Side-chain replacements in a nanobody against an Acinetobacter phage protein

The target was a bacteriophage protein from Acinetobacter, or possibly one domain of it.

Target sequence: MMTLEIGGQMYAIQKLNAFDQLHVSRKISPMTPHIIPVISEIMHGGLVKTLKKIDEELDIEKLDINNIDDLLNKVDLKSLNGLSGALSPLTKSFAELPQEDVDYVIHKCLSVCTRNGAKVCQNNTIMFDDLELGQMLALVVAVIRDSMGNFIQGLFTKARALQEQST

Starting nanobody (VHH), numbered sequentially along the chain: QVKLEESGGGLVQAGGSLRLSCAASGRGFRLYSVGWFRQTPGKERELVAAIASSGRSTHYADSVKGRFTISRDNAKSTVYLQMNSLKPEDTAVYYCAARLGAFDDNYWGPGTQVTVSS

The predicted pose of the binder on its target:
């Protein structure tokens, strides 16, 4: 069981059972060619590195108008543009998935999430009305990452190979 | 990055109480969520409790719910685990871990031993 903070709320997630892992992986496999460039841009483009550098070098509590320019200079805008470009094909691939497959993946992944002792999804019903789309998708991604390490490792391996071809 | 150190472990009789502290050094502690984990020899680390960066959202393992309380003081860069009604089954090395984002790895403390005697 792992925990993560999304939108100020603590969630606990469990692994999908083997049967649900099989069907989730089958239903998302048409998206995998488009996921790989996104992972590569995250790893290559420096977004995570930039955020960690900001956290290590800046005191968020003392941020003011005089050092906002320093913050903006540390953000790699090419990394953000590259990520946006990689997201467009992924978004299109997601939109082309059958609605039933999207609903299945979301409901199964959220069914192993809990918040405040309650399941996020029960009987194909999302139990919290304050859950924004981005938060819901972050939970789904976290469940997939935690449950299907071999699948995720394969995506990272292909993303790393793509980065090496580009350099 | 954040560096963590646990304290407050020790030997206690069953039914007793201990308070663990996880002191952080480094910038940005208030942005990190923090969890307490425990490990017995030959087993994987298991989650005990977790607290959001603001301190307003928490999670507890079923085995400790109602007995343990996690809290944080961001001004002191410290997270606490109040452990009441301790049982011999609570005997373990307790670790604190901090994470900035949902997909980041944890920073781990070195751990503190808790031993609950019958």

All structures and effects on binding described here came from computation, and none was measured.

1. The first candidate carried D104G in the nanobody's CDR3, where the aspartate had only grazed target K52 and R145. Predicted affinity was about unchanged, and the starting design remained the running best. The glycine made no lasting contact, while binder A102 gained packing on target I6 and binder F103 lost its packing on target R145. The acidic side chain apparently contributed little in this pose.

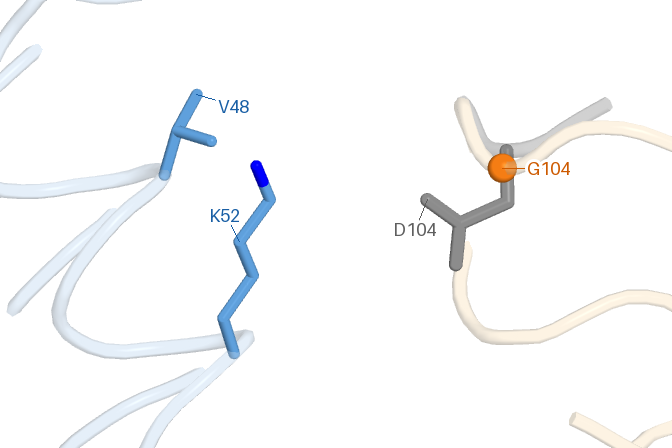
D104G near target V48 and K52, with the old side chain in gray, the new residue in orange and target residues in blue. Only one of the repeated predictions is pictured each time, with dashes for its possible hydrogen bonds; the text follows the consensus of the predictions, so the two can differ.

2. R99Q+N106D changed two CDR3 residues: R99 had hydrogen-bonded to the backbone of target T3, and N106 had no stable partner. The pair was predicted to impair binding and was dropped. Q99 only skimmed target residues M2 to E5, and D106 stayed unengaged. Binder A102 gained a backbone hydrogen bond to target R145, but binder F103 stopped packing against target A142 and R145. That looser packing may have mattered, though this candidate alone could not show which replacement was responsible.

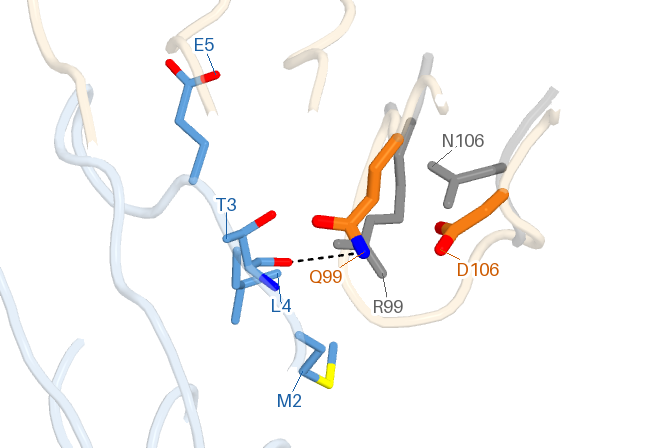
R99Q+N106D, shown with target M2, T3, L4 and E5.

3. S53T added a methyl group to a CDR2 serine that hydrogen-bonded to target E5 through both backbone and side chain. The candidate scored level with the running best and was not adopted. Threonine preserved those bonds and also packed against E5. The hydroxyl common to both residues probably explained their similar behaviour.

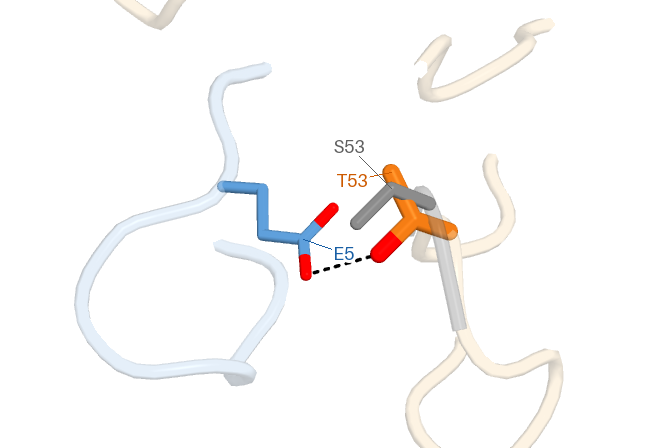
S53T beside target E5.

4. Next door in CDR2, S54N replaced a serine in marginal contact with target E5. The modelled interaction stayed much the same, so the serine was retained. Asparagine merely brushed target G8, suggesting that neither side chain reached far enough into the interface to matter.

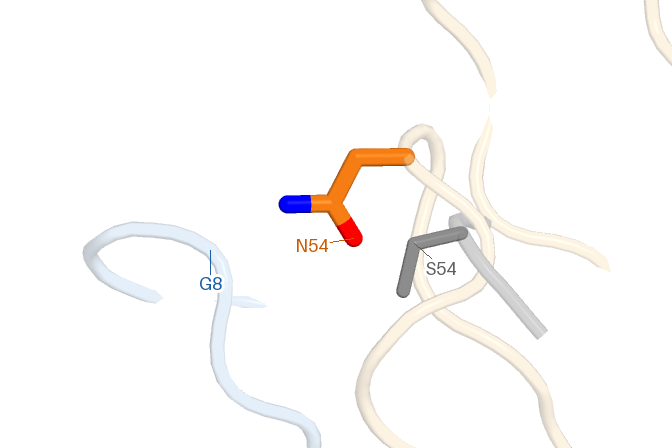
S54N with target G8.

5. S57T altered a CDR2 serine that lay against target Q9 and M10 and hydrogen-bonded to the M10 backbone. Predicted affinity was lower, and the replacement was discarded. The pose shifted, and T57 exchanged those contacts for a hydrogen bond to the backbone of target G8. Binder R99 gained packing on target L4, while binder F103 lost it on target A142. Threonine branches close to the backbone, which may have kept it from settling against Q9 as serine had.

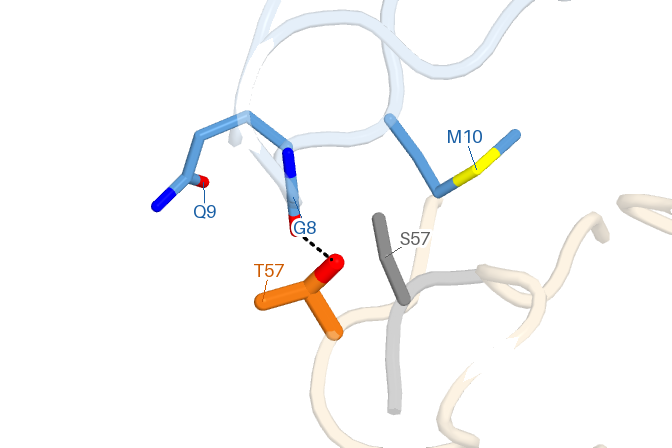
S57T alongside target G8, Q9 and M10.

6. S53T+F103Y combined the replacement facing target E5 with one in CDR3. There, F103 had rested on target A138, V141, A142 and R145, with a hydrogen bond from its backbone to R145. This candidate scored below the running best and was set aside. T53 behaved as before, while Y103 kept A142 and R145 but lost A138 and V141. Since S53T alone had been neutral, tyrosine was the likelier cause. Its hydroxyl may have suited this largely nonpolar helical surface poorly, as burying a polar group without a partner is costly.

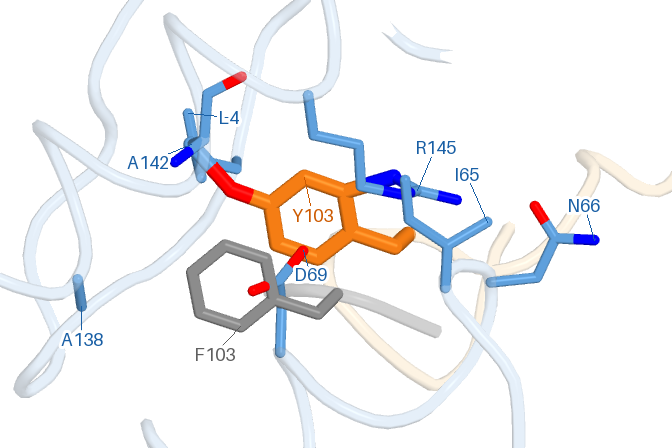
F103Y among target residues including L4, A138, A142 and R145.

7. S53T+R99Q paired two earlier replacements, at the serine bonded to target E5 and the arginine bonded to the backbone of target T3. The modelled interaction got stronger, and this candidate became the running best. T53 kept its hydrogen bonds and packed on E5, whereas Q99 had only faint contact with target T3 and L4. In a shifted pose, binder F103 reached target I42 and binder S57 lost its packing on target M10. Given the neutral result for S53T alone, removing the long, charged arginine plausibly let the nanobody reseat, at least with T53 present. This also cast suspicion on N106D in candidate 2, although it was never tested alone.

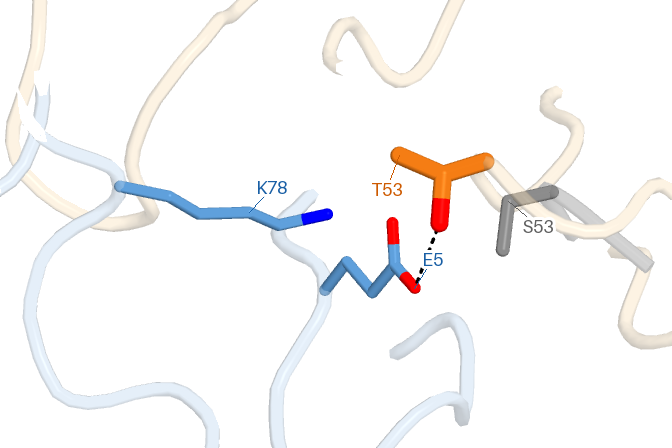
S53T with target E5 and K78.

8. G28N put a side chain on a CDR1 glycine that had made no persistent contact with the target. It was predicted to improve binding and joined S53T+R99Q in the running best. The pose moved again, and N28 hydrogen-bonded to the backbones of target D55, L58 and I60 and to the D55 side chain, while packing against D55 and I60. Binder R27 gained a hydrogen bond to the backbone of target E56 and packing on target D59, and binder R30 met target I68. An amide can both donate and accept hydrogen bonds, which probably suited the exposed backbone where this target helix gave way to a loop.

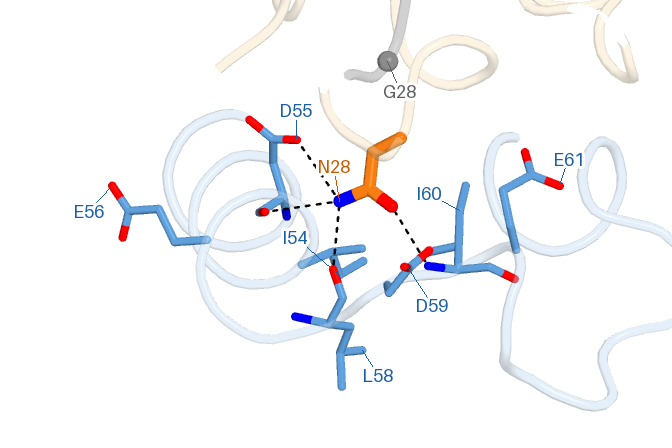
G28N and the target stretch from I54 to E61, including D55, L58 and I60.

9. S57N+T58P changed adjacent CDR2 residues. S57 by now packed against target Q9 and hydrogen-bonded to it and to the backbone of target M10, while T58 lightly touched target M10 and N116. Predicted affinity hardly moved, and neither replacement was kept. N57 still lay against Q9 but bonded to the backbone of target G8, and P58 grazed N116. The serine's particular hydrogen bonds thus seemed dispensable. Retained Q9 packing might explain the contrast with S57T, though the proline and the changed background blurred that comparison.

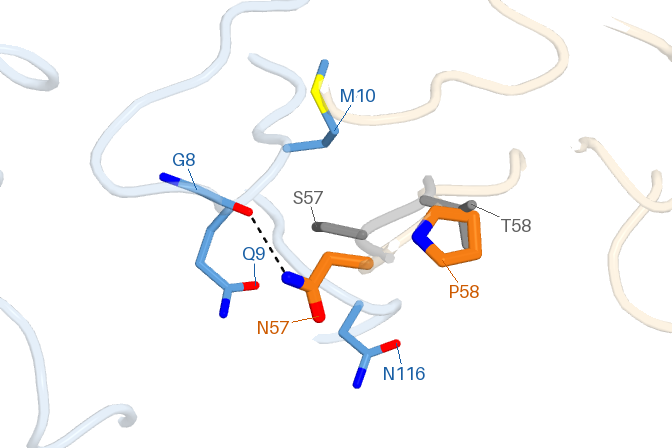
S57N+T58P near target G8, Q9, M10 and N116.

10. L31M exchanged a CDR1 leucine that sat against target D55 and I60 for a more flexible, unbranched side chain. The modelled interaction got weaker, so leucine stayed. Methionine touched target L51, I54 and I60, but neither it nor binder N28 packed on D55 any longer. Reaching other hydrophobic residues apparently did not make up for a poorer fit around D55.

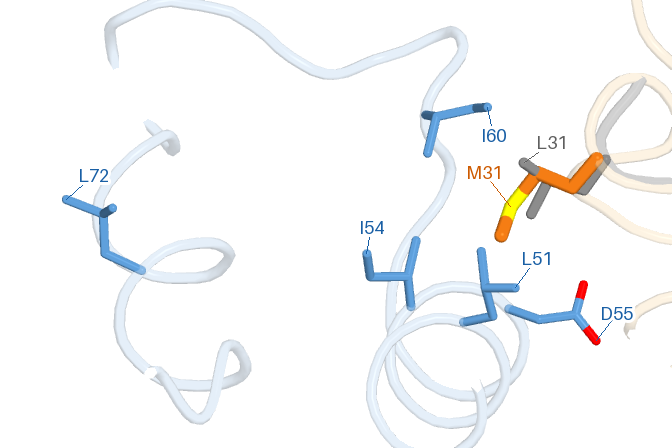
L31M among target L51, I54, D55, I60 and L72.

11. L31R placed a positive charge at the same position, where leucine contacted target D55 and I60. It scored below the running best and was rejected. Arginine found no steady partner, despite the acidic residue nearby. Binder N28 lost its packing on D55 and its bond to that side chain, and binder R27 came away from target D59. Both replacements of L31 suggested that leucine's shape helped support the neighbouring CDR1 contacts.

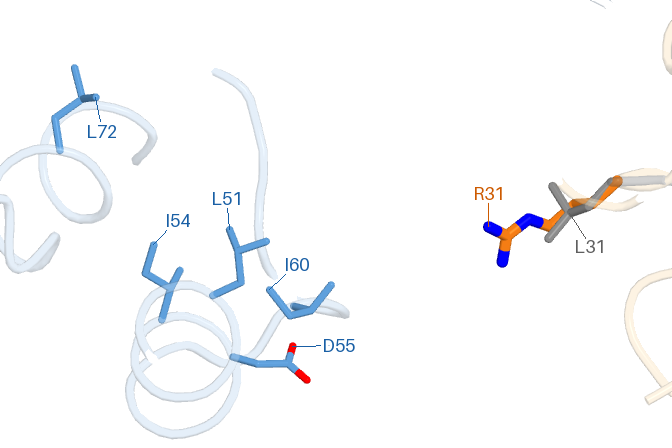
L31R shown with target L51, I54, D55, I60 and L72.

12. R56S shortened a CDR2 arginine that had only glancing contact with target D69. Predicted affinity was lower, and arginine was retained. Serine just reached target G8, and binder R30 lost its packing on target I68. Longer-range attraction to the acidic D69 may have been lost, but the direct contacts did not clearly explain the result.

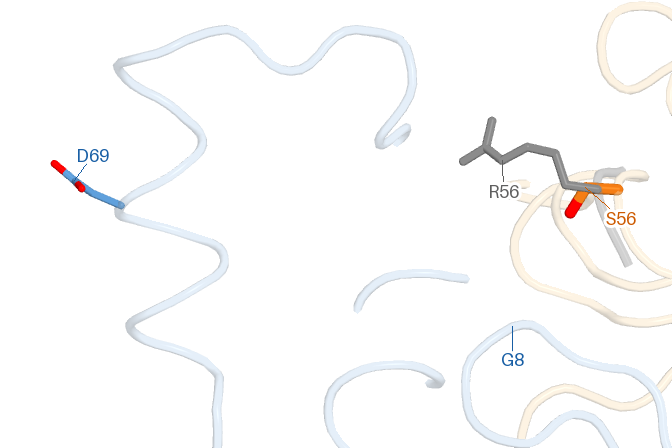
R56S with target G8 and D69.

13. S33Y+L100Y introduced tyrosines at CDR1 S33, which had rested on target M10, and CDR3 L100, which had lain against target L51, K52 and D55. The pair was predicted to impair binding severely and was not carried forward. Y33 packed along target T3, L4, E5 and M10 and hydrogen-bonded to the T3 backbone, but Y100 had no stable contact. With the pose displaced, binder N28 lost its bonds to the backbones of target D55 and L58, and binder R27 left target D59. Either bulky ring could have pushed the nanobody out of position, so new contacts at one site were a poor guide to the whole.

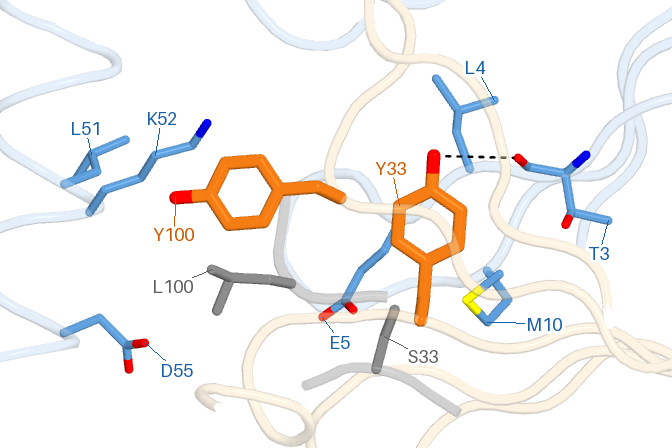
S33Y+L100Y with target T3, L4, E5, M10, L51, K52 and D55.

14. N28Y+L100P replaced the asparagine bonded to target D55, L58 and I60, together with the leucine against target L51, K52 and D55. The modelled interaction got far weaker, leaving the running best in place. Y28 kept only packing on I60, P100 disengaged, and the shifted pose cost binder R27 and R30 their contacts with target E56, D59 and I68. New hydrogen bonds from binder Q99 to target T3 and from the binder A102 backbone to target R145 did not compensate, nor did a salt bridge from binder D105 to R145. Losing the amide and constraining CDR3 with proline were both plausible causes, and they could not be separated.

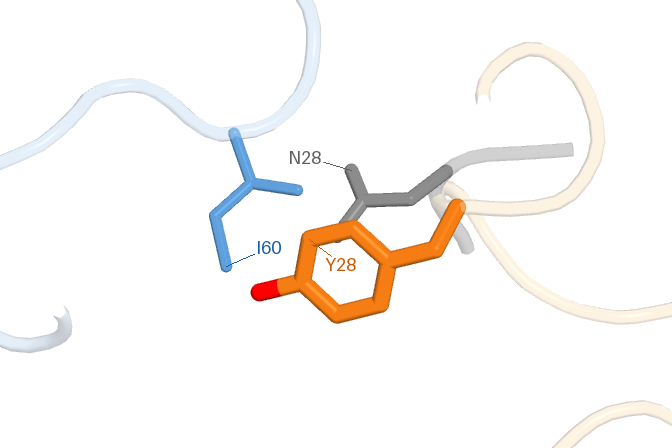
N28Y beside target I60, with the old binder laid onto the new pose.

15. A52Y+H59S enlarged one CDR2 residue and shrank another: A52 had packed against target E5, and H59 against target A12 and T114. The candidate scored far below the running best and was dropped. Its pose was too uncertain for contacts to be assigned. Crowding by tyrosine or loss of the histidine's packing could have been responsible, but both remained conjecture.

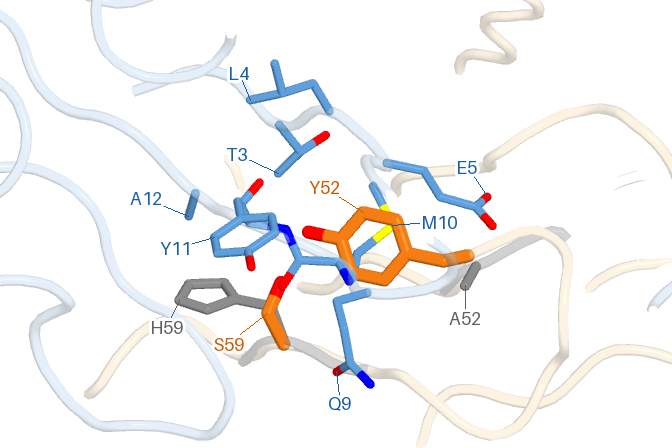
A52Y+H59S laid onto the earlier design's pose, with target T3 to E5 and Q9 to A12.

The best design overall was candidate 8, carrying G28N+S53T+R99Q. Its predicted affinity was far higher than that of the starting nanobody, and its interface was modelled with confidence.

Final sequence: QVKLEESGGGLVQAGGSLRLSCAASGRNFRLYSVGWFRQTPGKERELVAAIATSGRSTHYADSVKGRFTISRDNAKSTVYLQMNSLKPEDTAVYYCAAQLGAFDDNYWGPGTQVTVSS

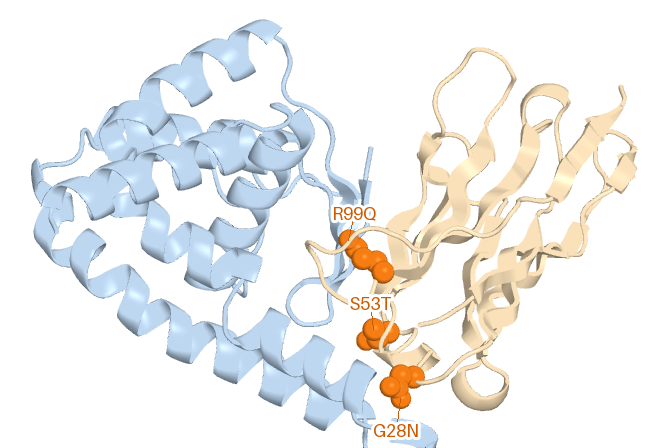
The whole final complex, with the target in pale blue, the binder in pale orange and side chains that differ from the start as orange spheres.

The predictions favored a binder whose CDR1 gripped target residues D55 to I60. That meant a compact amide at binder position 28 to bond with the target backbone and leucine at 31, supported by binder R27, R30 and Y32. In CDR2, they favored a small hydroxyl-bearing residue at 53 facing target E5 and a small polar residue at 57 able to lie against target Q9, with arginine retained at 56. In CDR3, they favored phenylalanine at 103 on the nonpolar patch of target I42, M43, A138, V141 and A142, and glutamine at 99 when accompanied by T53. The best model also placed binder L100 against target L51, K52 and D55, and binder D104 in a salt bridge with K52.

The predictions disfavored methionine or arginine at binder position 31, serine at 56, threonine at 57 and probably tyrosine at 103. The largest predicted losses came from S33Y+L100Y, N28Y+L100P and A52Y+H59S. Each put tyrosine in place of a smaller interface residue while changing a second contact, so the warning applied to those pairs rather than to any single replacement.